# Two Helices on a Protease Surface: A Study in Side-Chain Choice

The target is a hydrogenase maturation protease from Archaea, one of a family that trims the large subunit of hydrogenase enzymes during assembly. The binder is a minibinder of 93 residues. Every structure here, and every gain, loss or tie between designs, is a computed estimate and not a laboratory measurement.

Target sequence: MRSILIFGVGNRILGDDGAGSIAAERLSHLSGEGIEIIDAGTSLYYYLWPLVYEERLPDEIIIMDIMVGEKPGTLHLLDFPQMGKGFLSTHLFPDTDLFRRISGRNVSIKFLLCEVGEYEKIFTENLSENGRCCVEKMVDFIENYIKKIK

Starting binder sequence: GEEEKKLIKEVQKQLKKAKEQAKDLKKEKKEVETEMEKEFLEGFKYELKSNVKELKELAAKVVKKAKDDDDDELEEEFEEFYEELKELLDELD

Predicted complex (target, then binder):
């Protein structure tokens, strides 16, 4: 079985910005047997940076996040090279050197992005309807993805 | 109310995490040897600075609202968070 590392990213105190983090938390019970699901919150690079020293890397990394888009609830599954042409996610920094180096060690890096429409960071733990929809969509996608692998 | 208490607890949690990550960053900076290792720590450092700056700006907004609402306890608490975040941000420079 392939080993898979899944991150949910986003800030829970900034409304819909937290959707990826919330999705990862809801999926955490599926960790085990080569699958690790981490609620990274705002600390994606903190979790990623030590991987460059590991002798054994996961076969695949999936990063869950929201994105700005015109069709709320629409999911995109993008490979890292496609992301390297520009950022579509609100939490990925411009420096892609870390992803390039990890990918160069035969790691498949994918981004699961859900469109939330117009997006503002508002001090609240509450999700909008679009944010809740994206959480459900991302959770459902990962659950089905894991079923196909097991 | 209850929502405000949960938000305050989450801000405290994020501040604690940022302090822990700053300690880890300092430790790792002393141990890195190659240019590759230094580049990776810059990514970690950049992310941490961005998080601390965002949280500091959020604390400032809460202080302003607490002043407008005459909420002295909330104002004082978030002024303290703001100063801690400001000091932490300075340490990361």
């Amino acid at each position: 079985m392939r080993s898979i590392l899944i991150f949910g990213v986003g800030n829970r105190i900034l409304g819909d910005d937290g959707a990826g983090s919330i999705a990862a938390e809801r999926l955490s019970h599926l960790s085990g047997e080569g699958i690790e699901i981490i609620d990274a919150g705002t600390s994606l690079y903190y979790y990623l940076w030590p991987l460059v020293y590991e002798e054994r890397l996961p076969d695949e990394i999936i990063i869950m996040d929201i994105m700005v888009g015109e069709k709320p609830g629409t999911l995109h599954l993008l490979d890292f090279p496609q992301m390297g042409k520009g950022f579509l996610s609100t939490h990925l920094f411009p420096d892609t050197d870390l992803f390039r180096r990890i990918s160069g060690r035969n790691v498949s890096i994918k981004f699961l992005l859900c469109e939330v429409g117009e997006y503002e960071k508002i001090f609240t733990e509450n999700l909008s309807e679009n944010g809740r929809c994206c959480v459900e969509k991302m959770v459902d996608f990962i659950e089905n993805y894991i079923k196909k692998i097991k | 109310g209850e929502e405000e208490k949960k938000l305050i607890k989450e801000v405290q949690k994020q501040l604690k995490k940022a302090k822990e990550q700053a300690k880890d960053l300092k430790k790792e900076k002393k141990e890195v040897e190659t240019e590759m290792e230094k580049e990776f720590l810059e990514g970690f450092k950049y992310e941490l600075k961005s998080n601390v700056k965002e949280l500091k700006e959020l604390a400032a907004k809460v202080v302003k609202k607490a002043k407008d609402d005459d909420d002295d306890e909330l104002e004082e608490e978030f002024e303290e968070f703001y100063e801690e975040l400001k000091e932490l941000l300075d340490e990361l420079d």

Two binder helices carry the interface. Along helix 1, L7, E10 and V11 lie near the target's I13 and F123, Q14 hydrogen-bonds to N11, Q21 and D24 meet Y46, and E28 lies against W49. Helix 2 runs back the other way. M36, E39 and F40 sit by R101, with F40 also touching V52 and L98. L41 and F44 cover W49, and the E47 side chain hydrogen-bonds to the backbone of L44, Y45 and Y46. Further on, N51 bonds to T42, E54 pairs with K121, and L58 reaches I13 and F123. The surface is thus mixed: aromatic and greasy patches, exposed loop backbone and a few charges.

Each design below alters the parent, meaning the best design so far.

## 1. K17L, Q21W, S50A, L58T

Mutant K17L, Q21W, S50A, L58T: target binding is predicted to be diminished, and the parent stays. In the parent, Q21 on helix 1 hydrogen-bonds to the target's S43 and rests on Y46. W21 still touches both but loses the hydrogen bond. On helix 2, L58 contacts I13 and F123, while T58 keeps only F123. Positions 17 and 50 have little or no contact in either version. Swapping polar for greasy at 21 and greasy for polar at 58 may both hurt, but the four changes cannot be separated.

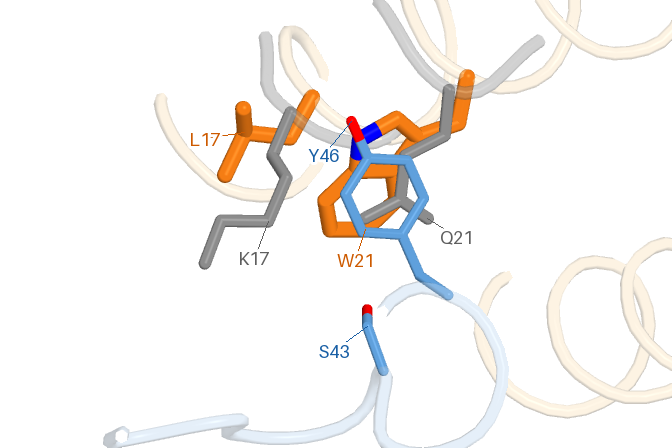
Q21W and K17L near target residues S43 and Y46, with the old side chains in gray, the new ones in orange and the target's residues in blue. Throughout, dashed lines are the polar contacts of just the one model drawn; the discussion ignores those that don't recur across predictions.

## 2. M36E

Mutant: M36E; predicted classification: affinity-enhancing. The change is carried forward. Position 36, on helix 2, faces the target's R101. M36 merely lies against that arginine, whereas E36 forms a salt bridge with it. The neighboring E39 gives up its own salt bridge to R101, and L58 picks up contact with L14. Since this is a single change, the gain belongs to it, and the likely reason is that a negative side chain suits a positive partner better than a neutral one does.

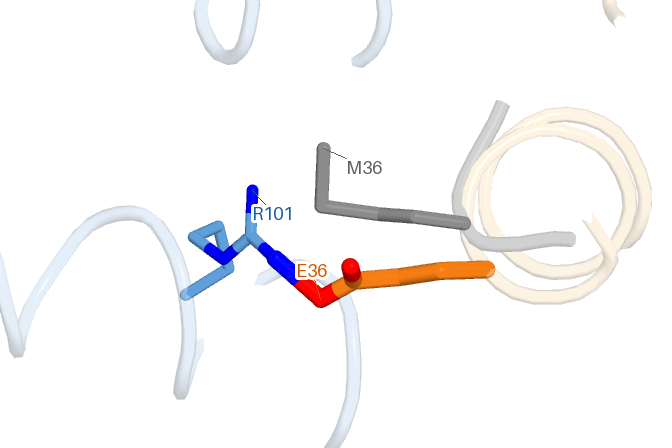
M36E beside target residue R101.

## 3. E39H, N51L

Together, E39H and N51L are likely a setback, by the model's estimate, so the parent stays. E39 on helix 2 sits uncomfortably close to the target's D97, a like charge. H39 replaces that with hydrogen bonds to D95 and D97. Further along the helix, N51 hydrogen-bonds to T42 through both its side chain and its backbone. L51 still touches T42 but can make neither bond. The loss of those bonds may outweigh the gain at 39, though the pair was not tested apart.

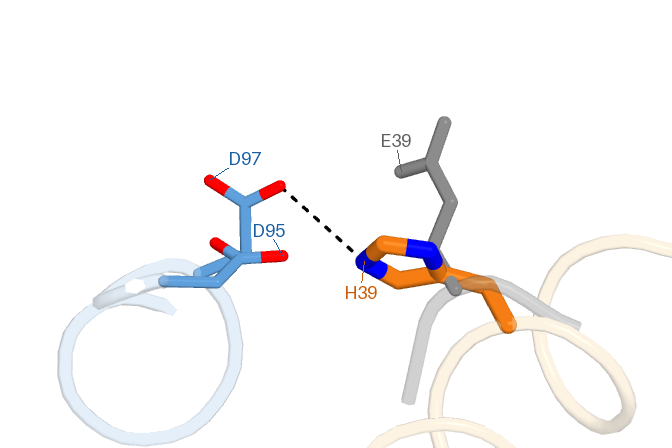
E39H near target residues D95 and D97.

## 4. F40L

The model suggests that F40L leaves affinity for the target about where it was, and the change is not carried forward. F40, on helix 2, touches the target's V52, L98 and R101. The smaller L40 keeps V52 and R101 but loses L98. Elsewhere, E3 gains a hydrogen bond to T124 and K6 a salt bridge with E125. The pocket seems to accept either greasy side chain, perhaps because those new contacts offset the lost one.

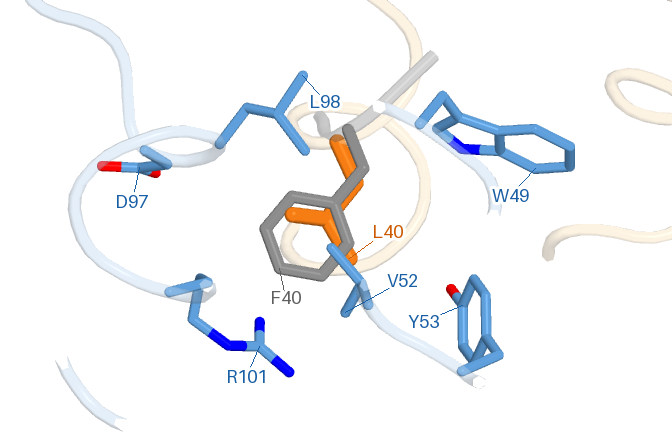
F40L among target residues W49, V52, Y53, D97, L98 and R101.

## 5. L7F, E10D, D24L, E54P

Mutant L7F, E10D, D24L, E54P: target binding is predicted to be greatly diminished, and the parent stays. In the parent, L7 lies against I13, F123, T124 and E125; E10 touches R12 and I13; D24 hydrogen-bonds to Y46; and E54 pairs with K121. For the new design the model settles on no trustworthy bound arrangement, so its contacts cannot be read. Proline is a poor fit within a helix and D24L removes a polar group, but nothing here singles out a culprit.

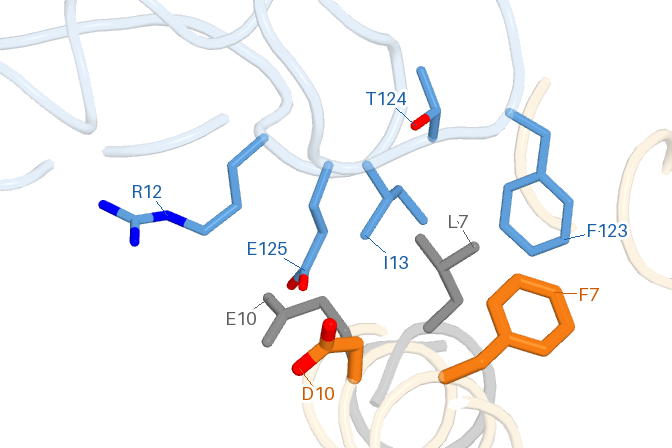
L7F and E10D, laid onto the earlier design's pose, near target residues R12, I13, F123, T124 and E125.

## 6. E39S, N51S

Mutant: E39S, N51S; predicted classification: affinity-neutral. The parent stays. S39 has no lasting contact, which removes the like charge near the target's D97. S51 makes only marginal contact with T42, where N51 had hydrogen bonds to the side chain and backbone. The tie may mean that relief at 39 pays for the loss at 51, or that neither matters much. Either way, the N51 bonds do not look indispensable.

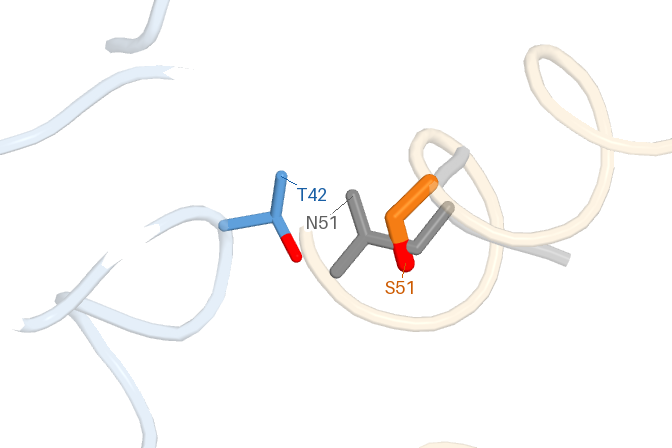
N51S beside target residue T42.

## 7. E10R

E10R is likely a setback, the model estimates, and the parent stays. E10, on helix 1, touches the target's R12 and I13 and lies near E125, a like charge. R10 turns that clash into a salt bridge with E125 and keeps I13, yet it loses R12. On charge with E125 alone, this should have helped. One possible reason it does not is that a second positive charge is unwelcome near R12.

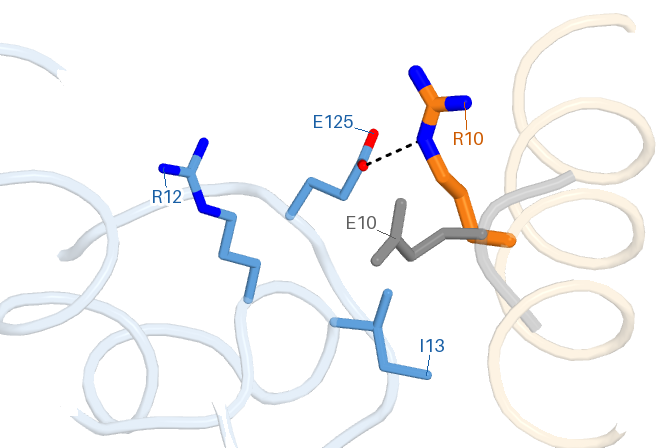
E10R near target residues R12, I13 and E125.

## 8. Q21N

The model suggests that Q21N leaves affinity for the target far lower than before, so the parent stays. Asparagine carries the same polar group as glutamine on a shorter side chain. In the modelled complex, N21 keeps both of Q21's contacts, the hydrogen bond to S43 and the touch on Y46. The contacts therefore do not explain so large a drop.

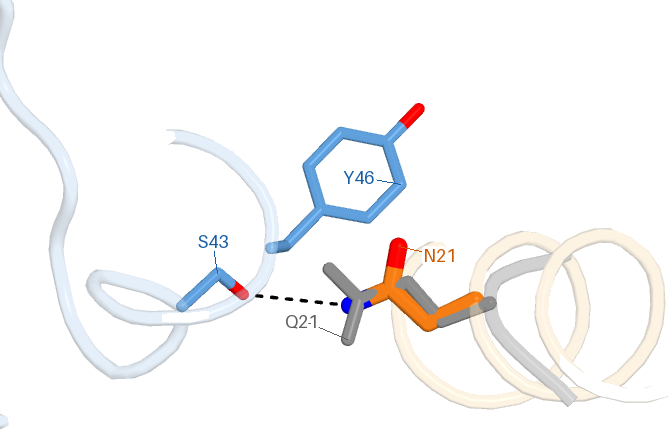
Q21N near target residues S43 and Y46.

## 9. E37I, F44N, N51V, E54D

Mutant E37I, F44N, N51V, E54D: target binding is predicted to be greatly diminished, and the parent stays. F44 on helix 2 lies against the target's Y46 and W49. N44 touches Y45 and W49 and hydrogen-bonds to the backbone of Y46. V51 loses the bonds to T42, D54 keeps the salt bridge with K121 but not L14, and I37 stays against Y53. Trading an aromatic ring for a small polar group in an aromatic patch is a plausible cost, but four changes share the result.

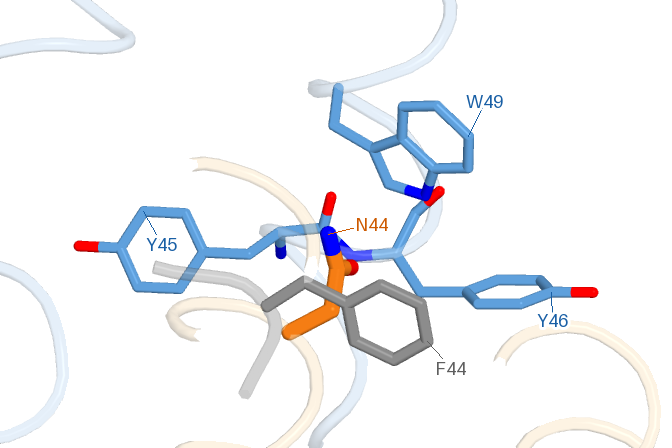
F44N near target residues Y45, Y46 and W49.

## 10. E37K, F40L, K53E, D68E

Mutant: E37K, F40L, K53E, D68E; predicted classification: affinity-enhancing. All four changes are carried forward. K37 still lies against the target's Y53, adds W49, and gains a hydrogen bond to Y53 from its own backbone. L40 touches V52 and Y53, giving up L98 and R101, while E39 regains its salt bridge with R101. Neither 53 nor 68 has lasting target contact. F40L alone made no clear difference earlier, so the gain probably needs the other changes; E37K is a candidate, not a proven cause.

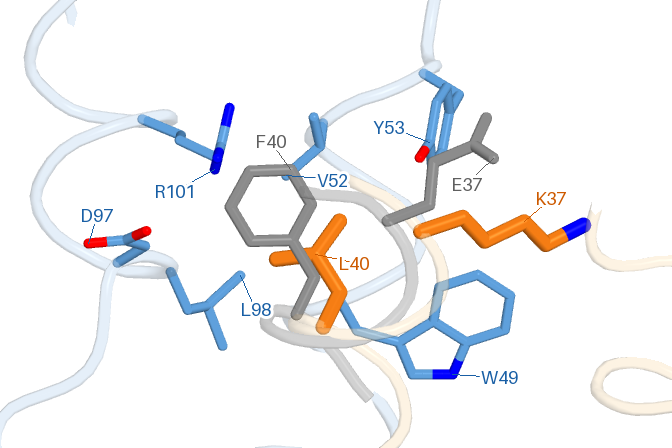
F40L and E37K among target residues W49, V52, Y53, D97, L98 and R101.

## 11. E28D

E28D is likely a setback in the model's estimate, and the parent stays. D28 keeps the negative charge on a shorter side chain and still lies against the target's W49. The visible losses are elsewhere: K37 leaves W49, E10 leaves R12, and E39 loses its salt bridge with R101. The shorter side chain may let the helices settle slightly differently.

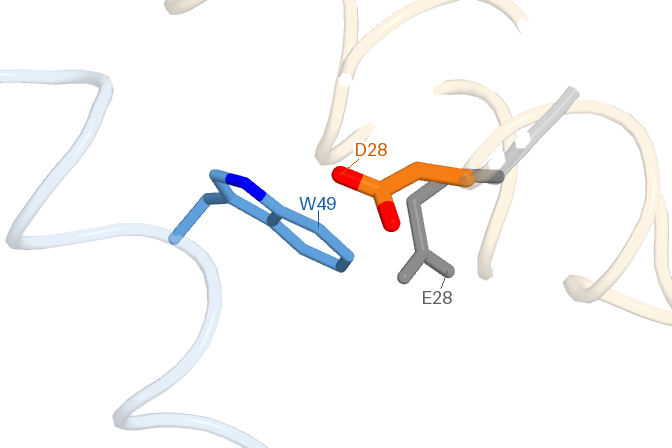
E28D beside target residue W49.

## 12. K6H, E36W, S50W, N51H

The model suggests that K6H, E36W, S50W and N51H together leave affinity for the target far lower than before; the parent stays. H6 gains a hydrogen bond to E125. W36 still touches R101 but cannot form E36's salt bridge. W50 finds no lasting contact, and H51 keeps a hydrogen bond to T42's side chain but not to its backbone. Losing the charge pair at 36 is a likely contributor, though not an isolated one.

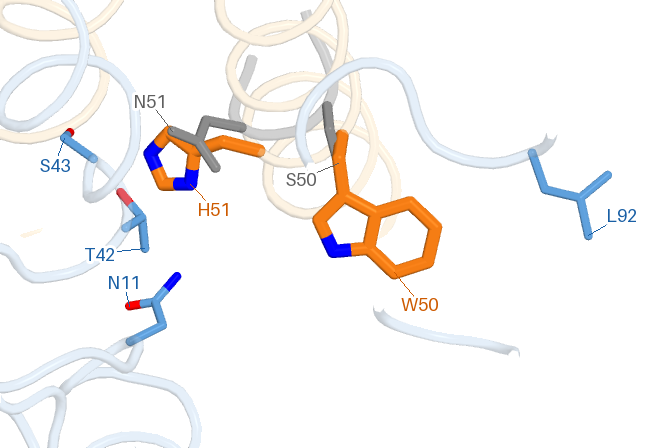
N51H and S50W near target residues N11, T42, S43 and L92.

## 13. E10S, D24N, T34E, E54Q

Mutant E10S, D24N, T34E, E54Q: target binding is predicted to be greatly diminished, and the parent stays. S10 hydrogen-bonds to E125 but loses R12 and I13. N24 all but loses Y46, to which D24 hydrogen-bonds. Q54 exchanges the salt bridge with K121 for a hydrogen bond to N11, keeping L14. Position 34 has only slight contact with Y53 either way. Lost charge may weaken several sites at once, but the shares are unknown.

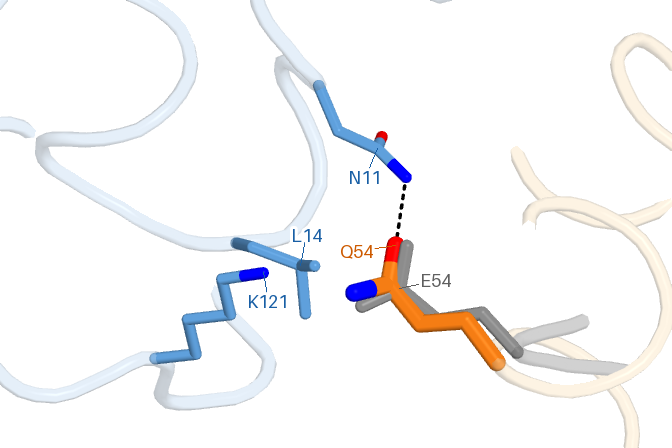
E54Q near target residues N11, L14 and K121.

## 14. E3W, L41W, E47S, E54Q

Mutant: E3W, L41W, E47S, E54Q; predicted classification: strongly affinity-reducing. The parent stays. In the parent, E3 hydrogen-bonds to T124 and N126, L41 lies against W49, and the E47 side chain bonds to the backbone of L44, Y45 and Y46. The model finds no dependable placement for the new design, so its contacts say nothing. Serine is much shorter than glutamate and may not span those backbone bonds, but no single change can be blamed.

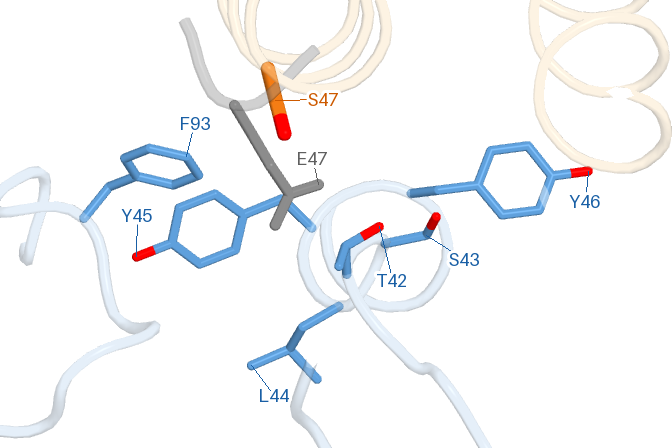
E47S near target residues T42, S43, L44, Y45, Y46 and F93.

## 15. K6R, L7F

Together, K6R and L7F are likely an improvement, by the model's estimate, and both are carried forward. K6 scarcely meets the target's E125, while R6 forms a salt bridge with it. F7 keeps I13, F123 and T124 but loses E125. Elsewhere, E36 adds a hydrogen bond to Y53, while V11 loses F123 and Q14 loses I13. The new charge pair and the aromatic ring both suit their surroundings; which matters more is unresolved.

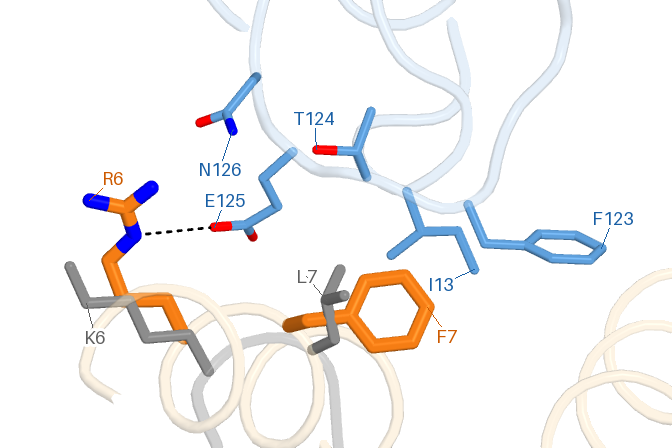
L7F and K6R near target residues I13, F123, T124, E125 and N126.

## The final design

The last parent is the overall best, predicted to bind far better than the start. It carries K6R, L7F, M36E, E37K, F40L, K53E and D68E.

Final binder sequence: GEEEKRFIKEVQKQLKKAKEQAKDLKKEKKEVETEEKKELLEGFKYELKSNVEELKELAAKVVKKAKEDDDDELEEEFEEFYEELKELLDELD

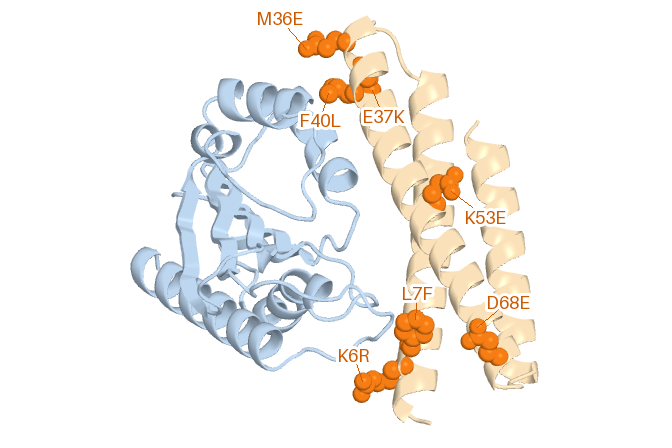
The whole final complex, with the target in pale blue, the binder in pale orange and the side chains that differ from the start as orange spheres.

## What this target wants from a binder

The predictions favor matching charge at the edges. The clearest lesson is position 36, where glutamate facing R101 beats methionine on its own. Arginine at 6, facing E125, belongs to a favorable pair with phenylalanine at 7. Charge matching has limits, however: at position 10, arginine pairs with E125 and still does worse than glutamate.

In the middle, the predictions favor keeping glutamine at 21 and glutamate at 28, since even their shorter relatives cost affinity when tested alone. Greasy side chains suit 7, 40, 41, 44 and 58, near I13, F123, V52 and W49. At 40, leucine and phenylalanine are about equal, while polar replacements at 44 and 58 appear only in weaker designs with several changes. Lysine at 37 comes with a gain, but in company.

Glutamate at 47, aspartate at 24 and glutamate at 54 are best left alone, with the caution that their replacements were never isolated. Asparagine at 51 is a sensible choice beside T42, though serine there, paired with E39S, cost nothing clear. Above all, the predictions warn against altering several contact residues at once, and against trusting a new contact to repay what it displaces.